# Fitting a nanobody to a bacterial YCII-related domain

The site on this bacterial YCII-related domain-containing protein poses a problem of mixed chemistry. Its mostly helical surface puts greasy side chains beside glutamates, so a binder must cover nonpolar patches without stranding charges. The binder here is a 119-residue nanobody. All structures and binding effects, however plausible, are computed predictions rather than measurements.

Target sequence: MILYSAYFKTVNKALDEEIRQAHLDYIYKLMDDGVIVAKGPFTDHSGGLIIYKASDFEEASGYVMQDPVCLHGSRTVEIKEWKSSLEV

Starting nanobody: EVQLVESGGGVVQPGGSLRLSCAASGSILNAFQMAWYRQAPGKQRELVALIDRGGNTESADSVKGRFTISRVNAKDTVYLQMNSLRPEDTALYYCYMVLISGGRLFQYWGQGTLVTVSS

Numbering runs sequentially along each chain, not by an antibody scheme. Edits always refer to the binder, and each variant is made from and compared with the best design so far.

At the start, binder F32 (CDR1) covers a target helix and R53 (CDR2) pairs with target E58. In CDR3, I100 and L105 meet target F57, and Q107 hydrogen-bonds to the backbone of target V77. Framework Y37 lies against target L71 and hydrogen-bonds to its backbone.

## Q33→I/R53→K/R104→H

Binder R53 forms the salt bridge to target E58, while Q33 (CDR1) and R104 (CDR3) only graze target M65 and F57, respectively. The variant is inferior by the score and is dropped. It cannot be placed reliably on the target, so no contacts show which edit is responsible.

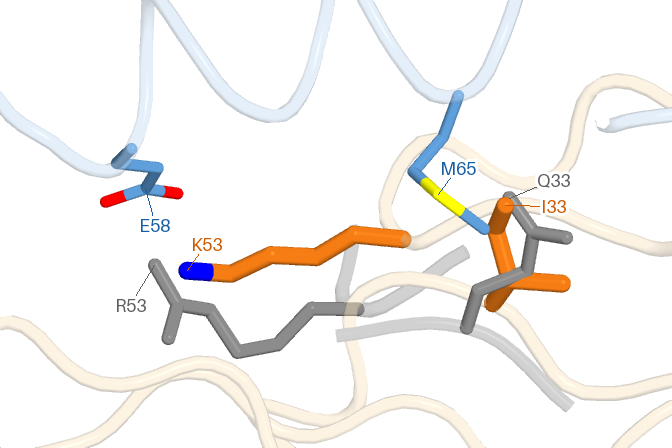
R53→K and Q33→I near target E58 and M65, with old side chains gray, new ones orange and target residues blue. Dashes in these pictures mark polar contacts in a single prediction; some don't hold up in repeat predictions, and the text doesn't count them.

## F32→L/L105→V

Binder F32 rests on target E58, S61, G62 and M65, and L105 on target F57, M65 and I79. The modelled interface deteriorates sharply, leaving no dependable pose. Shrinking both side chains may remove too much cover around target M65.

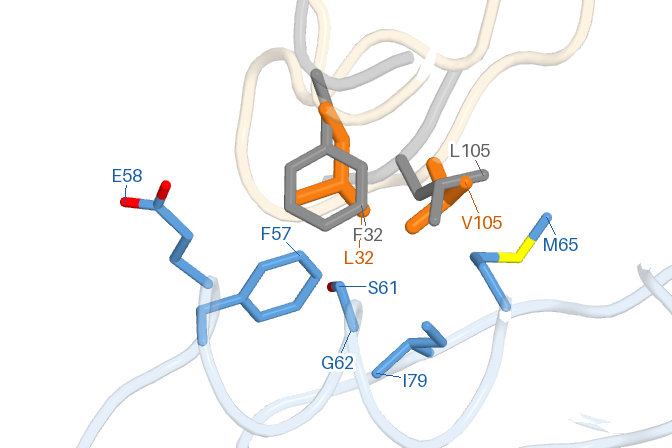
L105→V and F32→L with target F57, E58, S61, G62, M65 and I79.

## E58→K/G103→R

The binder's own E58, in CDR2, has no lasting partner, and G103 in CDR3 brushes target F57 and I79. The pair is computed to be favorable and is kept. R103 lies against target F57 and E81, forming a salt bridge with the latter, while K58 just reaches target L71. Filling the space beside the glycine probably helps, as may added positive charge near an acidic surface.

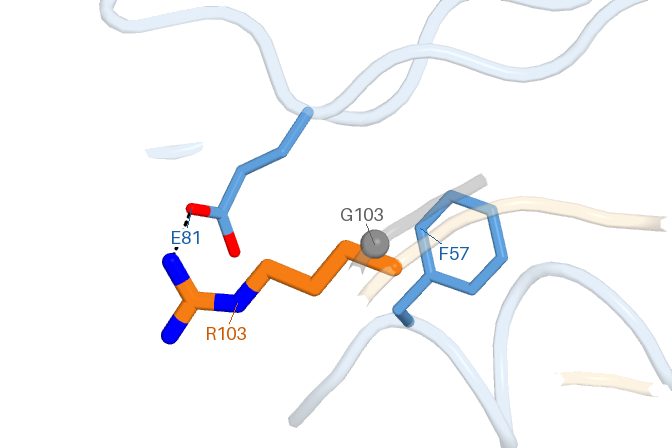
G103→R with target F57 and E81.

## I100→V/Q107→E

Binder I100 contacts target F57 and E58, and Q107 now only skims target M65 and V77. This variant scores as inferior and is set aside. V100 keeps both partners, but E107 loses target V77. A carboxylate cannot donate a hydrogen bond to backbone as an amide can, which may be the cost.

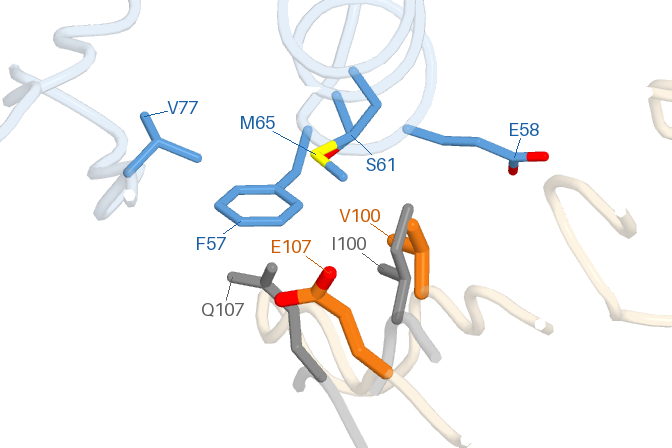
I100→V and Q107→E with target F57, E58, S61, M65 and V77.

## R53→Q/R103→K/R104→G

Binder R53 and R103 bridge to target E58 and E81, respectively, and R104 grazes target F57. The result is computed to be strongly unfavorable, with no trustworthy placement. Glutamine cannot keep the ion pair at 53, and glycine may loosen CDR3, but the effects cannot be separated.

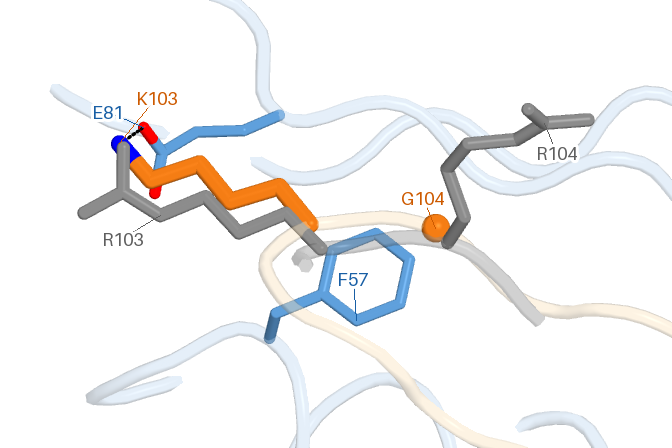
R103→K and R104→G with target F57 and E81.

## R104→Q/L105→V

Binder R104 is marginal at target F57, whereas L105 sits against target M65. By the score the variant is far inferior, and its pose is unresolved. Both variants carrying V105 fare this way, suggesting that valine is too short here.

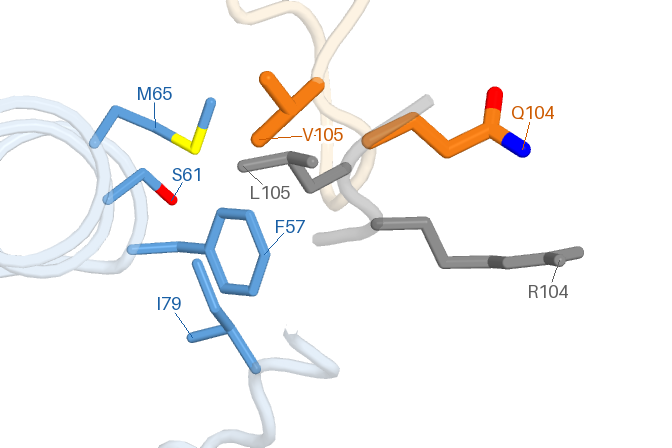
L105→V and R104→Q with target F57, S61, M65 and I79.

## F32→L/Q33→M/I100→V

Binder F32 spans target E58, S61, G62 and M65, Q33 grazes target M65, and I100 meets target F57 and E58. The modelled interface improves, and all three edits are carried forward. L32 covers only target S61 and G62, and V100 keeps its predecessor's partners. M33 reaches target L71, as does the unedited binder L50. That added nonpolar cover is a plausible source of the gain, since the other two edits also appear in inferior variants.

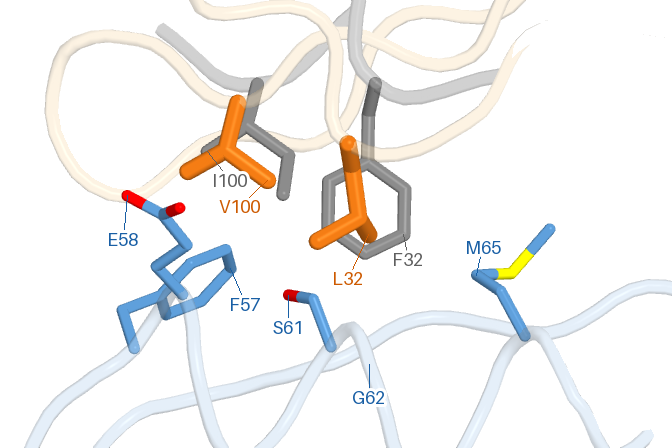
F32→L and I100→V with target F57, E58, S61, G62 and M65.

## R103→V/L105→F

Binder R103 lies along target F57 and pairs with target E81, while L105 contacts target M65. The combination is computed to be unfavorable and is discarded. V103 touches the same residues without the salt bridge, and F105 spreads over target F57, M65, V77 and I79. Broader contact does not rescue the variant; valine may fill its site less well, or the ring may crowd the loop.

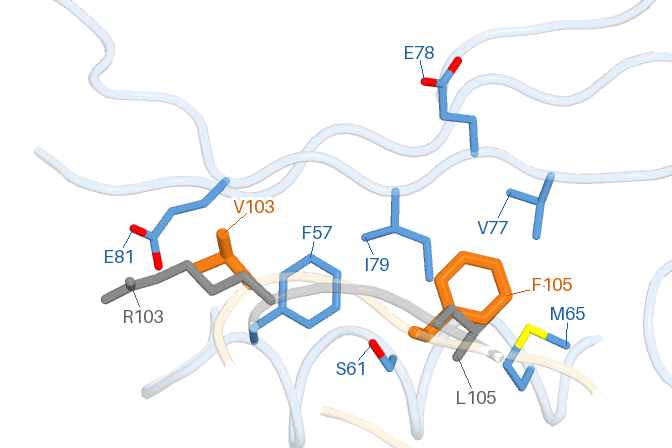
L105→F and R103→V with target F57, S61, M65, V77, E78, I79 and E81.

## L32→I/R104→Q

Binder L32 rests on target S61 and G62, and R104 has only a glancing contact with target F57. Superior by the score, this becomes the best design so far. I32 shifts to target E58 and S61, Q104 stays peripheral, and binder Q44 loses a hydrogen bond to target N12. The contacts do not clearly explain the gain.

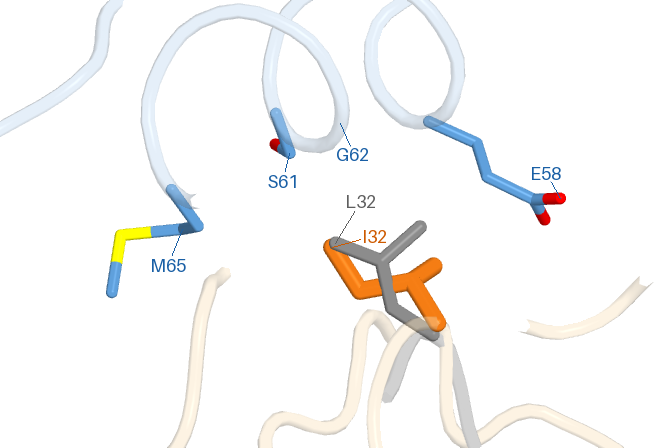
L32→I with target E58, S61, G62 and M65.

## R53→M/L105→Q

Binder R53 both leans on target E58 and pairs with its charge, and L105 covers target M65. The modelled interface deteriorates badly, and no pose can be trusted. The likely problem is mismatched chemistry: a nonpolar residue replaces an acid's partner, and a polar one replaces a methionine's.

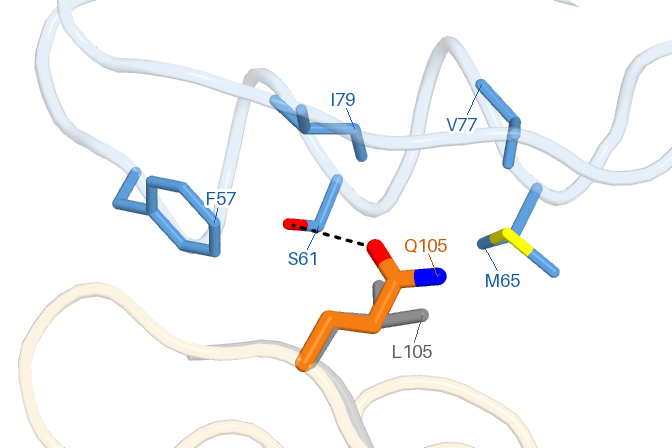
L105→Q with target F57, S61, M65, V77 and I79.

## Y96→F/L105→Y

Binder Y96, at the base of CDR3, skims target M65, which L105 contacts more fully. The variant is inferior by the score and is not kept. F96 has no stable partner. Y105 reaches target M65, V77 and I79 and hydrogen-bonds to the V77 backbone. These extra contacts do not account for the outcome, though a ring may again fit poorly.

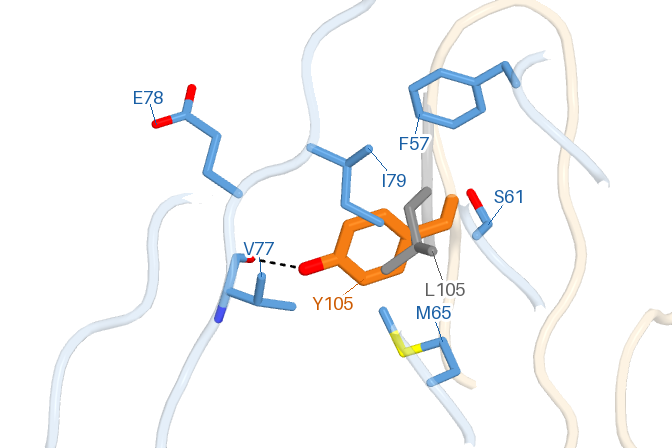
L105→Y with target F57, S61, M65, V77, E78 and I79.

## I32→P/L105→M

Binder I32 lies on target E58 and S61, and L105 on target M65. These edits are computed to be very unfavorable, and the binder's position becomes uncertain. Proline may distort CDR1, and flexible methionine may not reproduce leucine's branched shape.

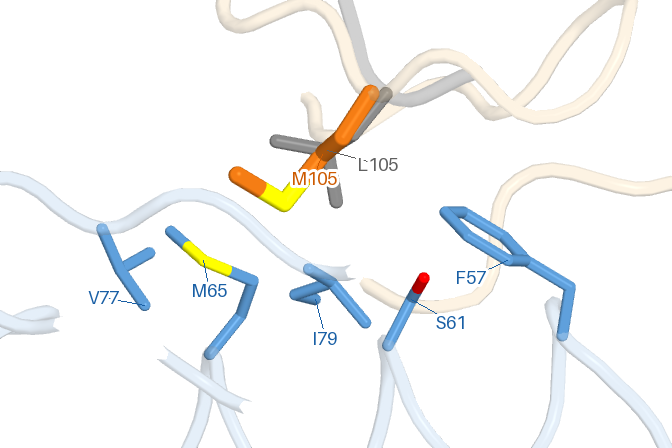
L105→M with target F57, S61, M65, V77 and I79.

## M33→W/L50→Q

Binder M33 and L50 (CDR2) both touch target L71. The score marks the variant as far inferior, and it has no credible pose. A bulky indole and a polar amide probably disrupt the snug, greasy surroundings of that leucine.

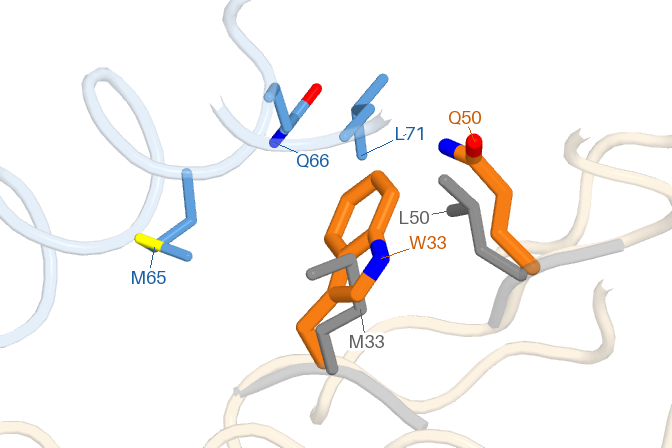
M33→W and L50→Q with target M65, Q66 and L71.

## K58→Y/Y96→W/L105→I

Binder K58 now hydrogen-bonds to target Q66, Y96 grazes target M65, and L105 rests against that methionine. The modelled interface deteriorates, so the edits are dropped. Y58 finds no steady partner, while I105 meets target F57, S61, M65 and I79. W96 reaches target L71, which binder M33 and L50 both lose, M33 turning to target M65 and Q66. This rearrangement and the lost hydrogen bond may outweigh the new contacts.

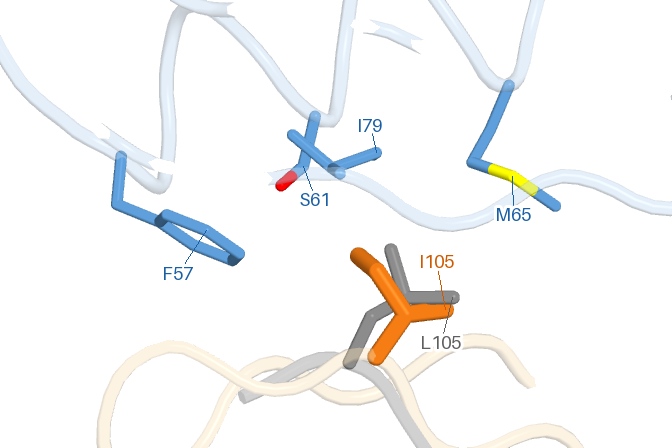
L105→I with target F57, S61, M65 and I79.

## Q104→I/L105→W

Binder Q104 brushes target F57, and L105 contacts target M65. The change is computed to be highly unfavorable, with no reliable binding arrangement. Tryptophan is plausibly too large for the site, although I104 may contribute.

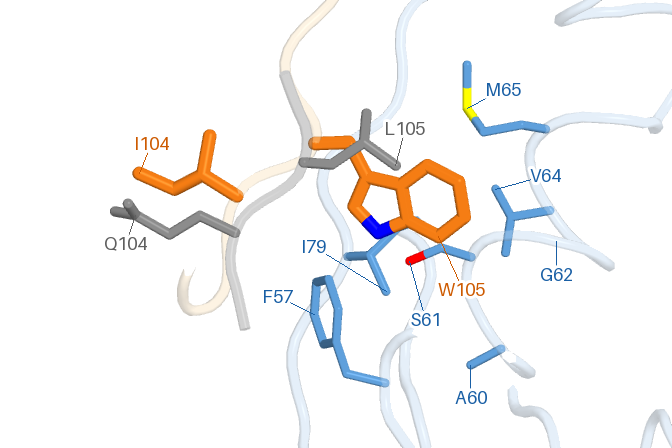
L105→W and Q104→I, laid onto the earlier design's pose, with target F57, A60, S61, G62, V64, M65 and I79.

## R53→K/R103→L

Binder R53 forms a salt bridge with target E58, and R103 forms one with target E81 while touching target F57. The variant is superior by the score and is adopted. K53 preserves its ion pair, L103 contacts target F57 and E81 without one, and binder M33 gains target M65. The E81 bridge is therefore dispensable in this model. Leucine may offer the aromatic ring a better nonpolar surface than arginine or the shorter valine.

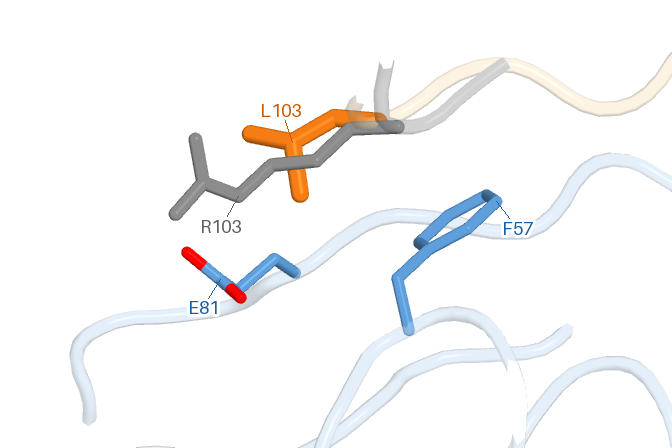
R103→L with target F57 and E81.

## K53→N/V98→T

Binder K53 pairs with target E58, and V98 in CDR3 presses against target M65. The modelled interface deteriorates greatly, and the variant is rejected. N53 offers target E58 only a hydrogen bond, T98 hardly reaches target M65, and binder M33 loses that methionine too. Weaker charge pairing and thinner nonpolar cover probably both count.

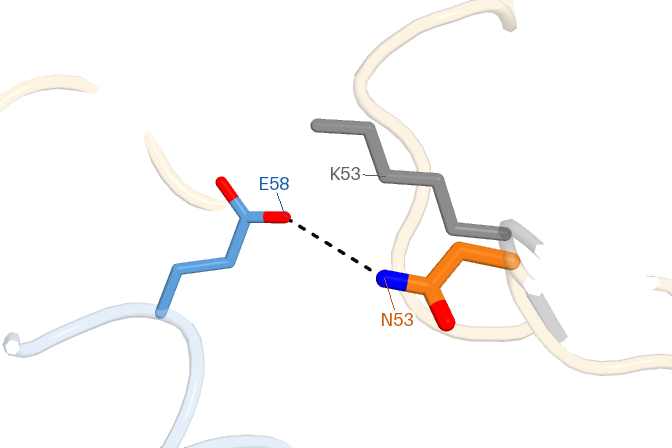
K53→N with target E58.

## What this target wants

The best design overall is the R53→K/R103→L variant: EVQLVESGGGVVQPGGSLRLSCAASGSILNAIMMAWYRQAPGKQRELVALIDKGGNTKSADSVKGRFTISRVNAKDTVYLQMNSLRPEDTALYYCYMVLVSGLQLFQYWGQGTLVTVSS

Relative to the start, it carries F32→I/Q33→M/R53→K/E58→K/I100→V/G103→L/R104→Q. It is far superior by the score, and its interface is predicted with confidence.

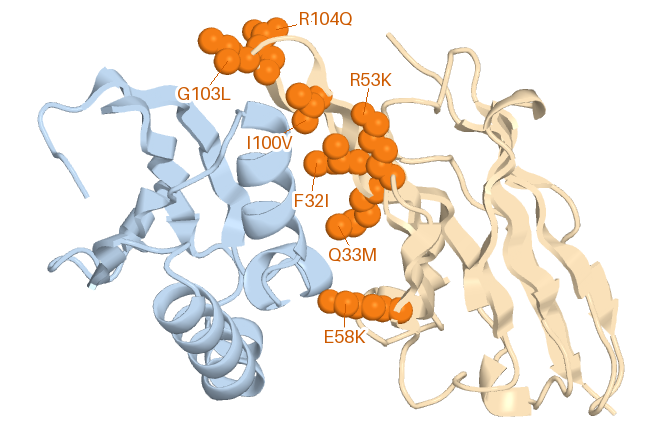
The whole final complex, with the target pale blue, the binder pale orange and side chains that differ from the start as orange spheres.

The predictions favor medium-sized nonpolar side chains around three target residues. Binder V100, L103 and L105 cover target F57. Binder M33, V98 and L105 surround target M65, helped by Q107. Binder M33, Y37, L47 and L50 meet target L71, with Y37 also hydrogen-bonding to its backbone. Alongside these, binder I32 rests on the target helix at E58 and S61.

Among polar contacts, the predictions favor a positive residue at binder position 53 facing target E58, since every variant with a neutral residue there is far inferior. Binder K58 supplies a hydrogen bond to target Q66, while target E81 needs no charged partner.

Because edits always come in groups, the cautions are inferences. The predictions favor keeping leucine at binder 105, where every replacement belongs to an inferior variant, even those with more contacts. They also argue against polar residues at binder 50 and 98, tryptophan at 33 or 96, proline at 32 and an acid at 107.